# Reshaping a minibinder for a bacterial phytanoyl-CoA dioxygenase family protein

The target is a bacterial protein of the phytanoyl-CoA dioxygenase family.

Target sequence: MEQLDDPNKLLKEHISEFKTQGFTVFPKTFDETWMQRAREIFEETVNRIPYQEDTPPTNLINLIEHVPHHTLQAITVPKILDFAEAIIGPYVQLESITYRRIPSITKAEAAKQSKGGYHRDMFAFFPDDDVYHRPLLFNAIVYLQDLTDETGPLRVIPGSHMQALSIPRENTTTYPEEKIIYLKSGDVVMFHCSMLHAGSPNISGKPRYIYIITYNHSWLKYRGNYNGPNAQTIIEFARKEKNRRLLRLLGEDDLLFNRANSGYQLPDEQMWKRWIDEDRQYMEAHS

Starting binder: DDDDDDDDDDDDLKRQLAYAEFQLKLFKYLDKKGNGDEFGDEAEEFFEELKEILEELEKRLEEEN

Co-folded model of the target and the binder:
């Protein structure tokens, strides 16, 4: 079958893979120059934020206000937004973006951890066997270094977004269907909120850096903060340029009510294509 | 339709150029609004990176012809 990091894989194939397996990989989405800068940004930003504990924060939020240009590059990748529109329709909203640093632990410490640790994402519904449900949200995760056995690869249970699998409280259950995902730096993995997944320990001796980018529907709440001066400047620009995709991404879906009852009249593919084409034409006519 | 070699590559390049041009315009708008005294160096690095990307993509297109 096709490799997860095949750079020539068509968008249609990514959509099919996501629906059947619960995840797909976009290879070479970010180049090494961008990735090197991204790793530096975490440490620079943390050093500017006052904190009172002995340990600096391991999570950064509010990235639009801290590093707006860099954050825009991460959240507006055209092929990722095209993918999002195919999965959840023209209602794509940035639910949140979080930048995480995962410290390294020793091999002995890692050996004490159980092999379980599987979870579904927050707000996921419990799946029905053999039934695909449109996700309430999905993640696009950027790993800023190669995922190897040392840096701690992603573990997934393919198809588990359509399997009614329970997770016992001890969370030590292992699954023979487990697949270990070895991503290259600059790849992006997208996965369904109901797919079972787990991290692995980082024993590389270096920090592991991750952007976690979450997209949901524009009629749902979001955890992002778009009230700051940089976010408001981006929104102002998007309105001036008639960029409905960017407005919607930042919580400003002016057409949601006008489109609310039209979806039952035609299949999703036809209605979504119409609205996506309208939004593109609206922007192009302004130019 | 089943031929997705040169035409698909050309469309992908056009989308990358359009994306870079929009981002550059937005970058300048953010900078103009005075939001970047903490992020001034970030803005310049972003612009330089976009120029490098555009130059490399245009070079690769010319070499194909």
């Amino acid at each position: 079958m096709e490799q997860l990091d095949d750079p020539n894989k068509l968008l249609k194939e990514h959509i099919s893979e996501f629906k059947t397996q619960g995840f797909t990989v976009f290879p070479k989405t970010f180049d090494e120059t961008w990735m090197q800068r991204a790793r530096e940004i975490f440490e620079e930003t943390v050093n500017r934020i006052p904190y009172q504990e002995d340990t600096p924060p391991t999570n950064l939020i509010n990235l639009i206000e801290h590093v707006p240009h860099h954050t825009l590059q991460a959240i507006t990748v055209p092929k990722i937004l095209d993918f999002a529109e195919a999965i959840i329709g023209p209602y794509v909203q940035l639910e949140s973006i979080t930048y995480r640093r995962i410290p390294s632990i020793t091999k002995a410490e890692a050996a004490k951890q159980s092999k379980g640790g599987y979870h579904r994402d927050m707000f996921a519904f419990f799946p029905d066997d053999d039934v695909y449900h449109r996700p309430l949200l999905f993640n696009a995760i950027v790993y800023l270094q190669d995922l190897t056995d040392e840096t701690g690869p992603l573990r997934v249970i393919p198809g588990s977004h359509m399997q009614a699998l329970s997770i016992p409280r001890e969370n030590t259950t292992t699954y023979p269907e487990e697949k270990i995902i070895y991503l290259k730096s600059g790849d992006v993995v997208m996965f369904h909120c109901s797919m079972l997944h787990a991290g692995s320990p980082n024993i590389s001796g270096k920090p592991r850096y991750i952007y976690i980018i979450t997209y949901n529907h524009s009629w749902l709440k979001y955890r992002g903060n778009y009230n700051g001066p940089n976010a408001q400047t981006i929104i102002e620009f998007a309105r001036k340029e008639k960029n409905r995709r960017l407005l919607r991404l930042l919580g400003e879906d002016d057409l949601l009510f006008n489109r609310a009852n039209s979806g039952y009249q035609l299949p999703d593919e036809q209605m979504w294509k119409r609205w996506i084409d309208e939004d593109r034409q609206y922007m192009e006519a302004h130019s | 339709d089943d031929d997705d070699d040169d035409d698909d590559d050309d469309d992908d390049l056009k989308r990358q150029l359009a994306y870079a041009e929009f981002q550059l315009k937005l970058f300048k708008y953010l900078d103009k609004k005075g939001n970047g005294d903490e992020f001034g160096d970030e803005a310049e690095e972003f612009f330089e990176e976009l120029k490098e990307i555009l130059e490399e993509l245009e070079k690769r297109l010319e070499e194909e012809n």

Every structure and outcome here is a computed prediction, with no lab measurement behind it.

## The first helix and the loop after it

Problem: With tyrosine in place of the binder's Phe27, is this variant predicted to gain or lose affinity?

Solution: It is predicted to lose affinity. Phe27, in the first helix, rests against the target's His69 and makes a backbone hydrogen bond with it. Tyrosine adds only a hydroxyl, yet the variant has no reliable placement, so contacts cannot explain the loss. The starting design remains the running best.

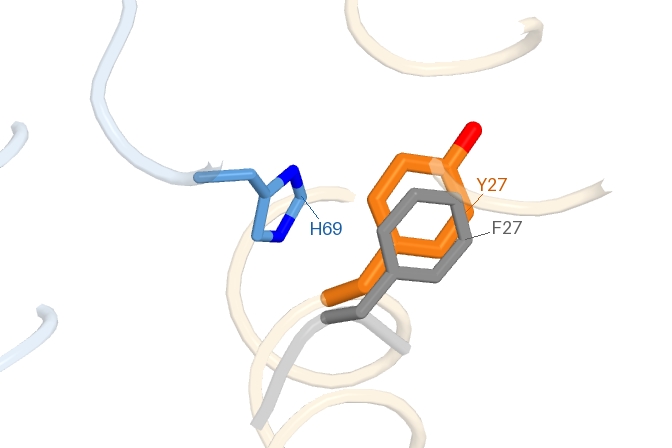
Tyrosine in place of Phe27 beside His69, with the old side chain gray, the new one orange and the target's residues blue. The close-ups each come from a single predicted structure, whose polar contacts are dashed; a bond that most other predictions lack is treated as absent in the text.

Problem: In what direction, if any, would phenylalanine in place of Tyr19, arginine in place of Phe27 and methionine in place of Leu30 move predicted binding?

Solution: Downward, the prediction says. These first-helix residues originally cover the target's Thr76 and Pro78 (Tyr19), His69 (Phe27), and His69, Thr233 and Ile234 (Leu30). The variant's position is uncertain and no single substitution can be blamed, so all are dropped.

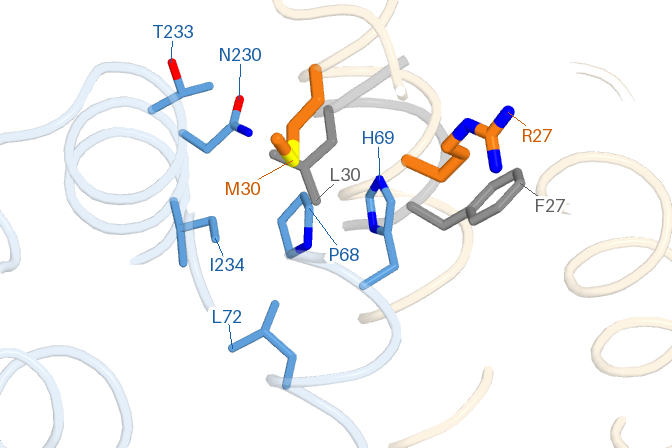
Methionine in place of Leu30 and arginine in place of Phe27, with the target's Pro68, His69, Thr233 and Ile234.

Problem: Are alanine in place of Leu26, tryptophan in place of Phe27 and tyrosine in place of Asn35 expected to let the binder engage more strongly?

Solution: No, less strongly in the model. Leu26 normally nestles among the target's Leu72, Ile234 and Phe237, while Asn35, in the loop, hydrogen-bonds to the target's Thr233. Alanine may leave a hollow and the larger rings may crowd their neighbors, but no dependable arrangement emerges to tell. The starting design stays.

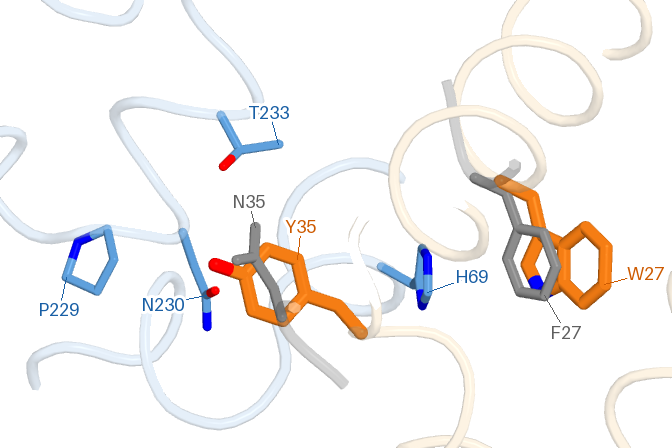
Tyrosine in place of Asn35 and tryptophan in place of Phe27, with the target's His69, Asn230 and Thr233.

Problem: Are threonine in place of Lys33, tyrosine in place of Glu42 and tyrosine in place of Ala43 likely to raise or lower predicted affinity?

Solution: They are predicted to lower it. Lys33 and Glu42 form salt bridges with the target's Glu236 and Arg37, respectively, and Ala43, in the second helix, grazes the target's His69. Removing both charges may contribute, though the variant cannot be placed with confidence. It is set aside.

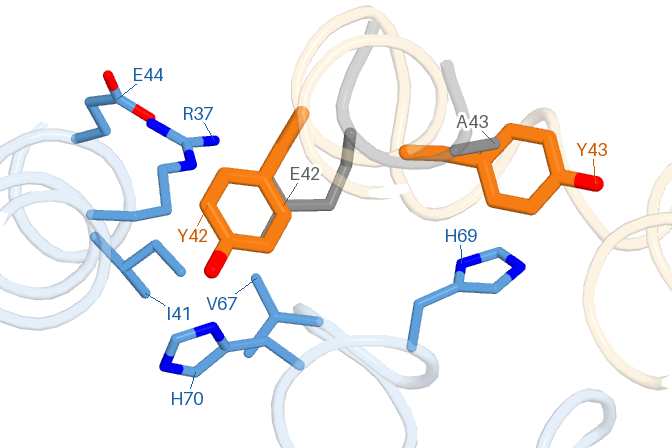
Tyrosine in place of both Glu42 and Ala43, laid onto the earlier design's pose near the target's Arg37, Val67, His69 and His70.

## The face toward Ile234 and Phe237

Problem: Which way, if at all, would methionine in place of Leu30 move modelled binding on its own?

Solution: Upward, as computed. Met30 keeps leucine's contacts with the target's His69 and Ile234 and trades Thr233 for Pro68. Elsewhere, the binder's Glu38 gains a salt bridge to the target's Arg48. A flexible, unbranched side chain may suit this spot, which suggests that the earlier variant containing Met30 suffered from its other substitutions. This becomes the running best.

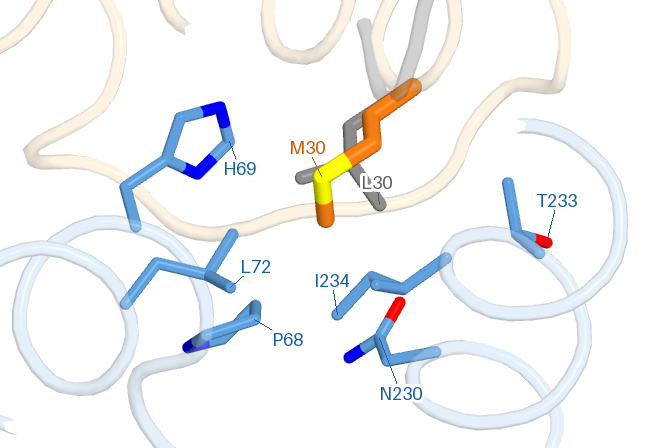
Methionine in place of Leu30, with the target's Pro68, His69, Thr233 and Ile234.

Problem: Is tyrosine in place of Lys25 expected to strengthen the binder's hold?

Solution: No, the predicted hold is far weaker. Lys25 lays its carbon chain on the target's Phe237 and pairs its charge with the target's Glu241. Tyrosine cannot form that salt bridge, a plausible reason why the model finds no convincing fit. Lys25 stays.

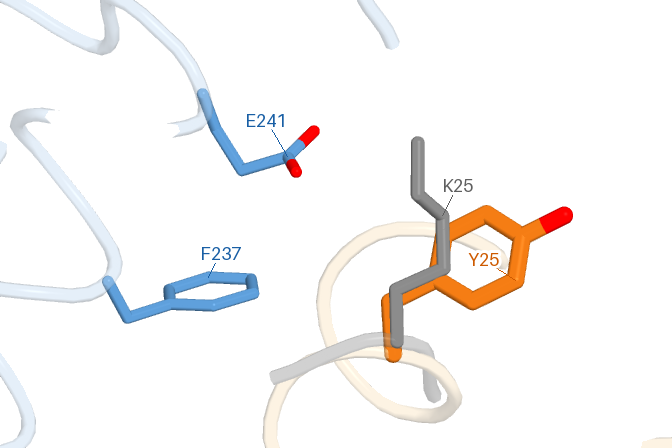
Tyrosine in place of Lys25, with the target's Phe237 and Glu241.

Problem: With isoleucine in place of Phe22 and methionine in place of Asp37, is computed affinity likely to rise or fall?

Solution: It is predicted to fall sharply. Phe22 spans the target's Phe237, Glu241, Asn243, Leu246 and Met283, and the loop's Asp37 lies against the target's Val67 and Pro68. Isoleucine may be too short to replace the ring, but the placement is doubtful and either substitution could be responsible. Neither is kept.

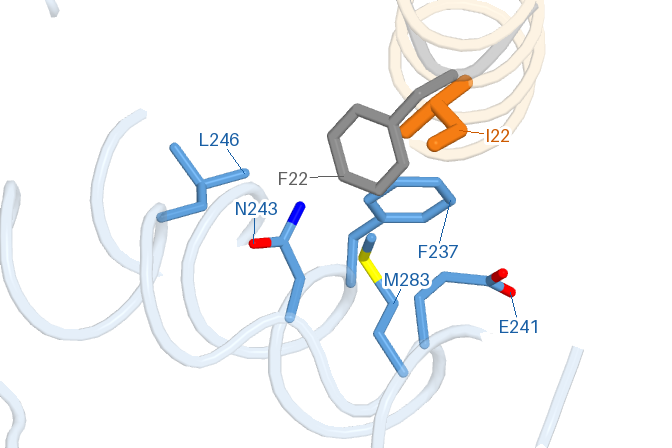
Isoleucine in place of Phe22, with the target's Phe237, Glu241, Asn243, Leu246 and Met283.

## Around Thr233, Gln73 and His69

Problem: In what direction would alanine in place of Asn35 and tyrosine in place of Glu49 move computed binding?

Solution: Upward in the prediction. Ala35 swaps a hydrogen bond to the target's Thr233 for simple packing. Glu49, in the second helix, had no lasting partner, whereas Tyr49 hydrogen-bonds to the target's Asp31 and lies against its Thr33 and Gln73. The binder shifts, and its Phe22 leaves the target's Glu241, Asn243 and Met283. Tyrosine's reach is an appealing explanation, but the credit cannot be divided. Both substitutions join the running best.

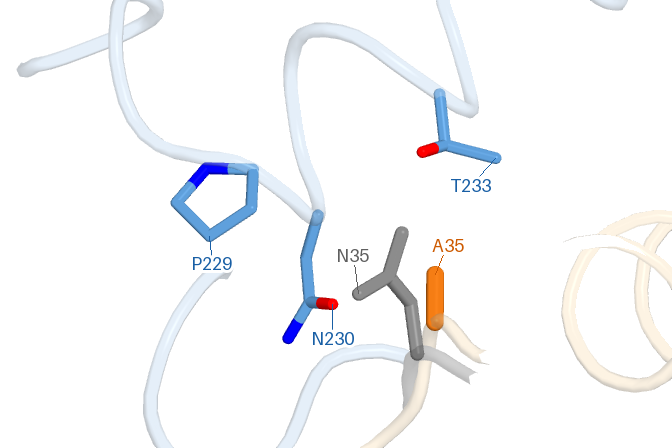
Alanine in place of Asn35, with the target's Pro229, Asn230 and Thr233.

Problem: Is tyrosine in place of Phe27 predicted to let this running best engage more strongly?

Solution: Yes, more strongly, by the model's estimate, and Tyr27 is carried forward. Both rings rest on the target's His69, so the contacts do not explain the gain. The same substitution fared worse in the starting design; perhaps the shifted binder now has room for the hydroxyl.

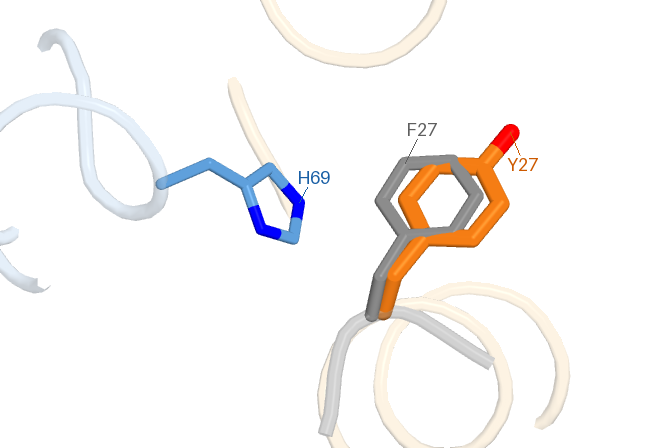
Tyrosine in place of Phe27, next to the target's His69.

## The loop and its flanking helices

Problem: With lysine in place of Gly36, is the binder expected to gain or lose affinity?

Solution: It is expected to lose a great deal. This loop position keeps its backbone hydrogen bond to the target's Asn230, and the binder's Phe22 regains its lost contacts. However, Tyr19 loses a hydrogen bond to the backbone of the target's Thr76, Tyr29 leaves the target's Lys240, and Ala35 leaves its Thr233. Glycine may allow a turn that lysine strains, so it stays.

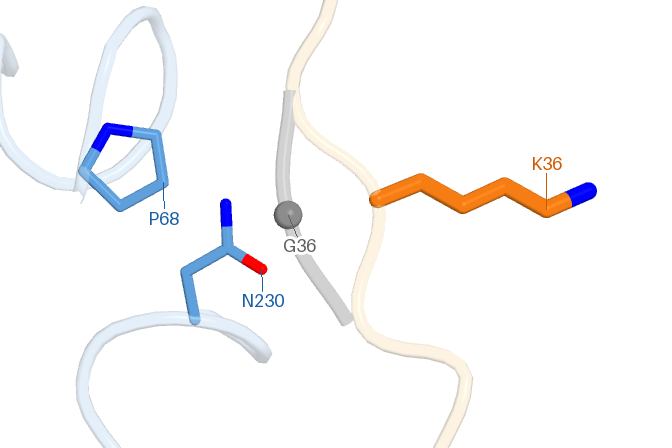
Lysine in place of Gly36, with the target's Pro68 and Asn230.

Problem: Which way would glutamate in place of Tyr29 and serine in place of Phe46 move predicted binding?

Solution: Steeply downward, as modelled, with no trustworthy placement. Tyr29 covers the target's Thr233, Glu236, Phe237 and Lys240 and hydrogen-bonds to Glu236. Phe46, in the second helix, covers the target's His69 and Gln73. Losing both rings probably strips away packing, and glutamate could repel Glu236. The variant is dropped.

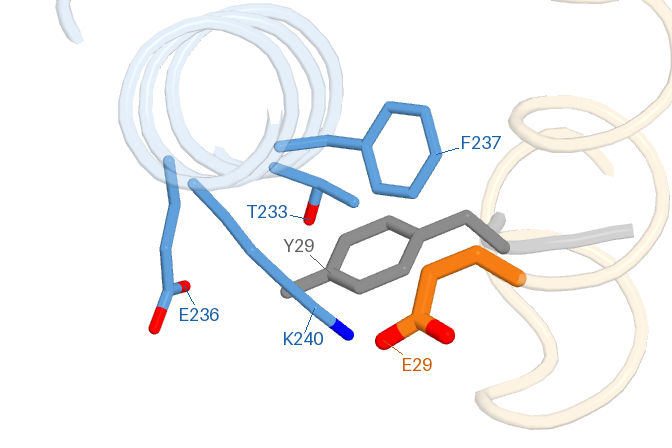
Glutamate in place of Tyr29, with the target's Thr233, Glu236, Phe237 and Lys240.

Problem: Will serine in place of Lys33 and tyrosine in place of Phe39 tighten the modelled interaction?

Solution: No, it is predicted to loosen. Serine only brushes the target's Thr233, which lysine packed against, while either ring at loop position 39 rests on the target's Arg48. The shorter side chain is the more visible suspect, but neither substitution is tested alone. The running best is unchanged.

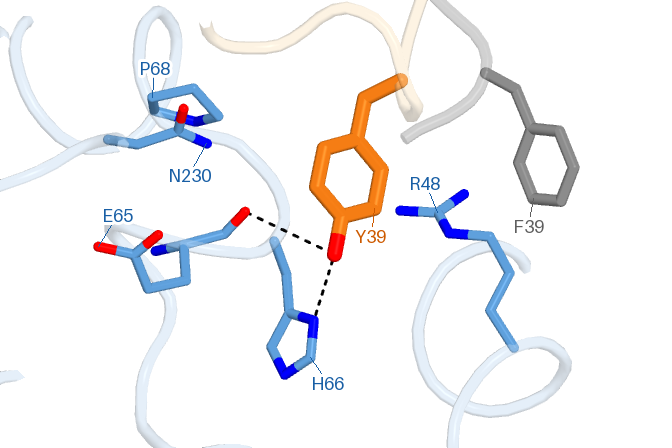
Tyrosine in place of Phe39, with the target's Arg48, Glu65, His66 and Pro68.

Problem: Is valine in place of Glu38 likely to help or hurt predicted affinity?

Solution: It is expected to hurt it. By now this loop glutamate has no persistent partner, and valine merely skims the target's Glu65 and His66. Contacts explain little, though an exposed position may prefer a charged side chain to a greasy one. Glu38 stays.

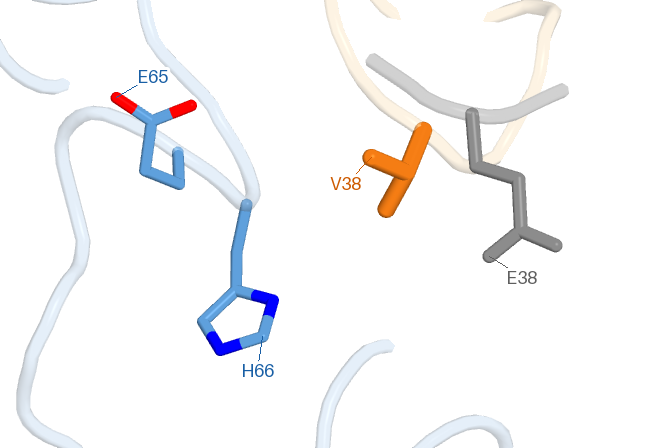
Valine in place of Glu38, with the target's Glu65 and His66.

## Polar side chains along the interface

Problem: Where would leucine in place of Gln23, phenylalanine in place of Tyr29 and glutamine in place of Glu52 take modelled binding?

Solution: Upward, according to the prediction. Leu23 still packs against the target's Gln73, without glutamine's hydrogen bond. Phe29 keeps tyrosine's packing partners but gives up the bond to the target's Glu236. Position 52 has no regular contact either way, and the binder's Arg15 loses its salt bridge to the target's Asp82. The gain has no clear source, but these polar links appear dispensable. All three substitutions enter the running best.

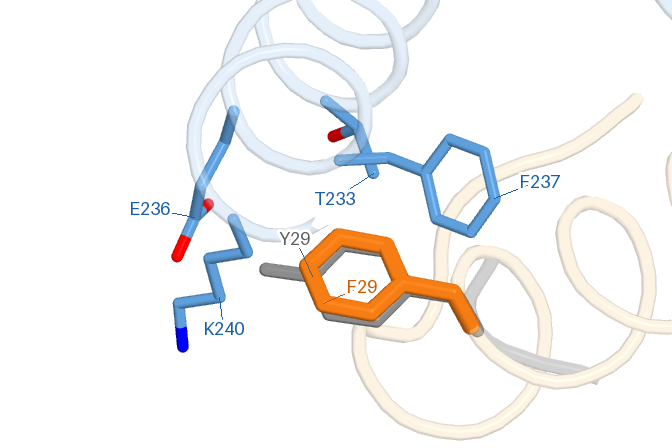
Phenylalanine in place of Tyr29, with the target's Thr233, Glu236, Phe237 and Lys240.

Problem: Are glutamate in place of Asp8, threonine in place of Tyr19 and glutamine in place of Glu42 predicted to let the binder engage more strongly?

Solution: Yes, the model expects so. Where Asp8 had no stable contact, the longer Glu8 reaches the target's Leu10 and Leu11 and hydrogen-bonds to the Leu11 backbone. Thr19 keeps the target's Pro78 but loses tyrosine's bonds to Gln73 and Thr76. Gln42 gives up bonds to the backbone of the target's His69 and His70, only skimming its Arg37, Glu44 and Val67.

The binder's Arg15 recovers its salt bridge, while Lys25, Phe29 and Met30 shed peripheral contacts. The helix may be settling differently, with no one substitution clearly responsible. All three are kept.

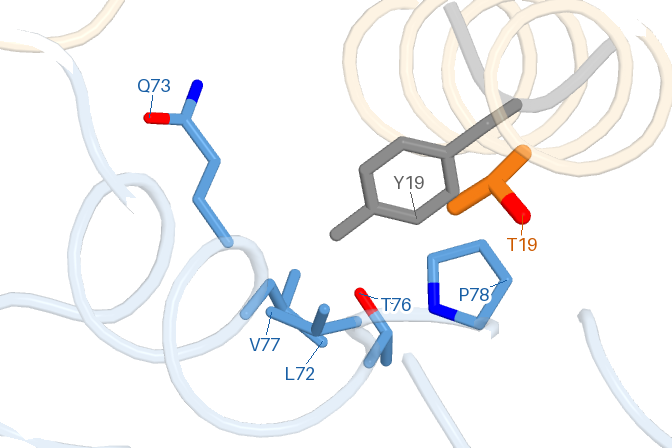
Threonine in place of Tyr19, with the target's Gln73, Thr76 and Pro78.

## What this target wants

That last variant is the best overall, with a confidently modelled interface and predicted binding far better than the start's.

Final binder: DDDDDDDEDDDDLKRQLATAEFLLKLYKFMDKKGAGDEFGDQAEEFFEYLKQILEELEKRLEEEN

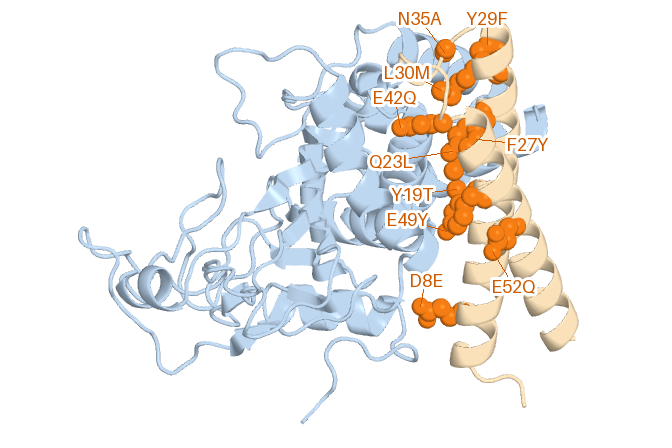
The final complex, with the target pale blue, the binder pale orange and the side chains that differ from the start as orange spheres.

The predictions favor a hydrophobic first helix, with Phe22, Leu26 and Phe29 around the target's Phe237 and flexible Met30 against its Pro68 and His69. The binder's Tyr27, Phe46 and Tyr49 bring aromatic rings to the target's His69 and Gln73 region, although tyrosine at 27 helps only after other substitutions.

Long, positively charged side chains suit the margins: Arg15 meets the target's Asp82, Lys25 its Phe237, and Lys33 its Thr233 and Glu236. The binder's Asp41 and Glu45 pair with the target's Arg48 and Arg37, and the loop fares well with small Ala35 and Gly36.

On their own, tyrosine at 25, lysine at 36 and valine at 38 each lower predicted binding and are best avoided. Shrinking binder positions 22, 26, 33 or 46, or putting a negative charge at 29, also looks risky, though that evidence comes only from combined substitutions.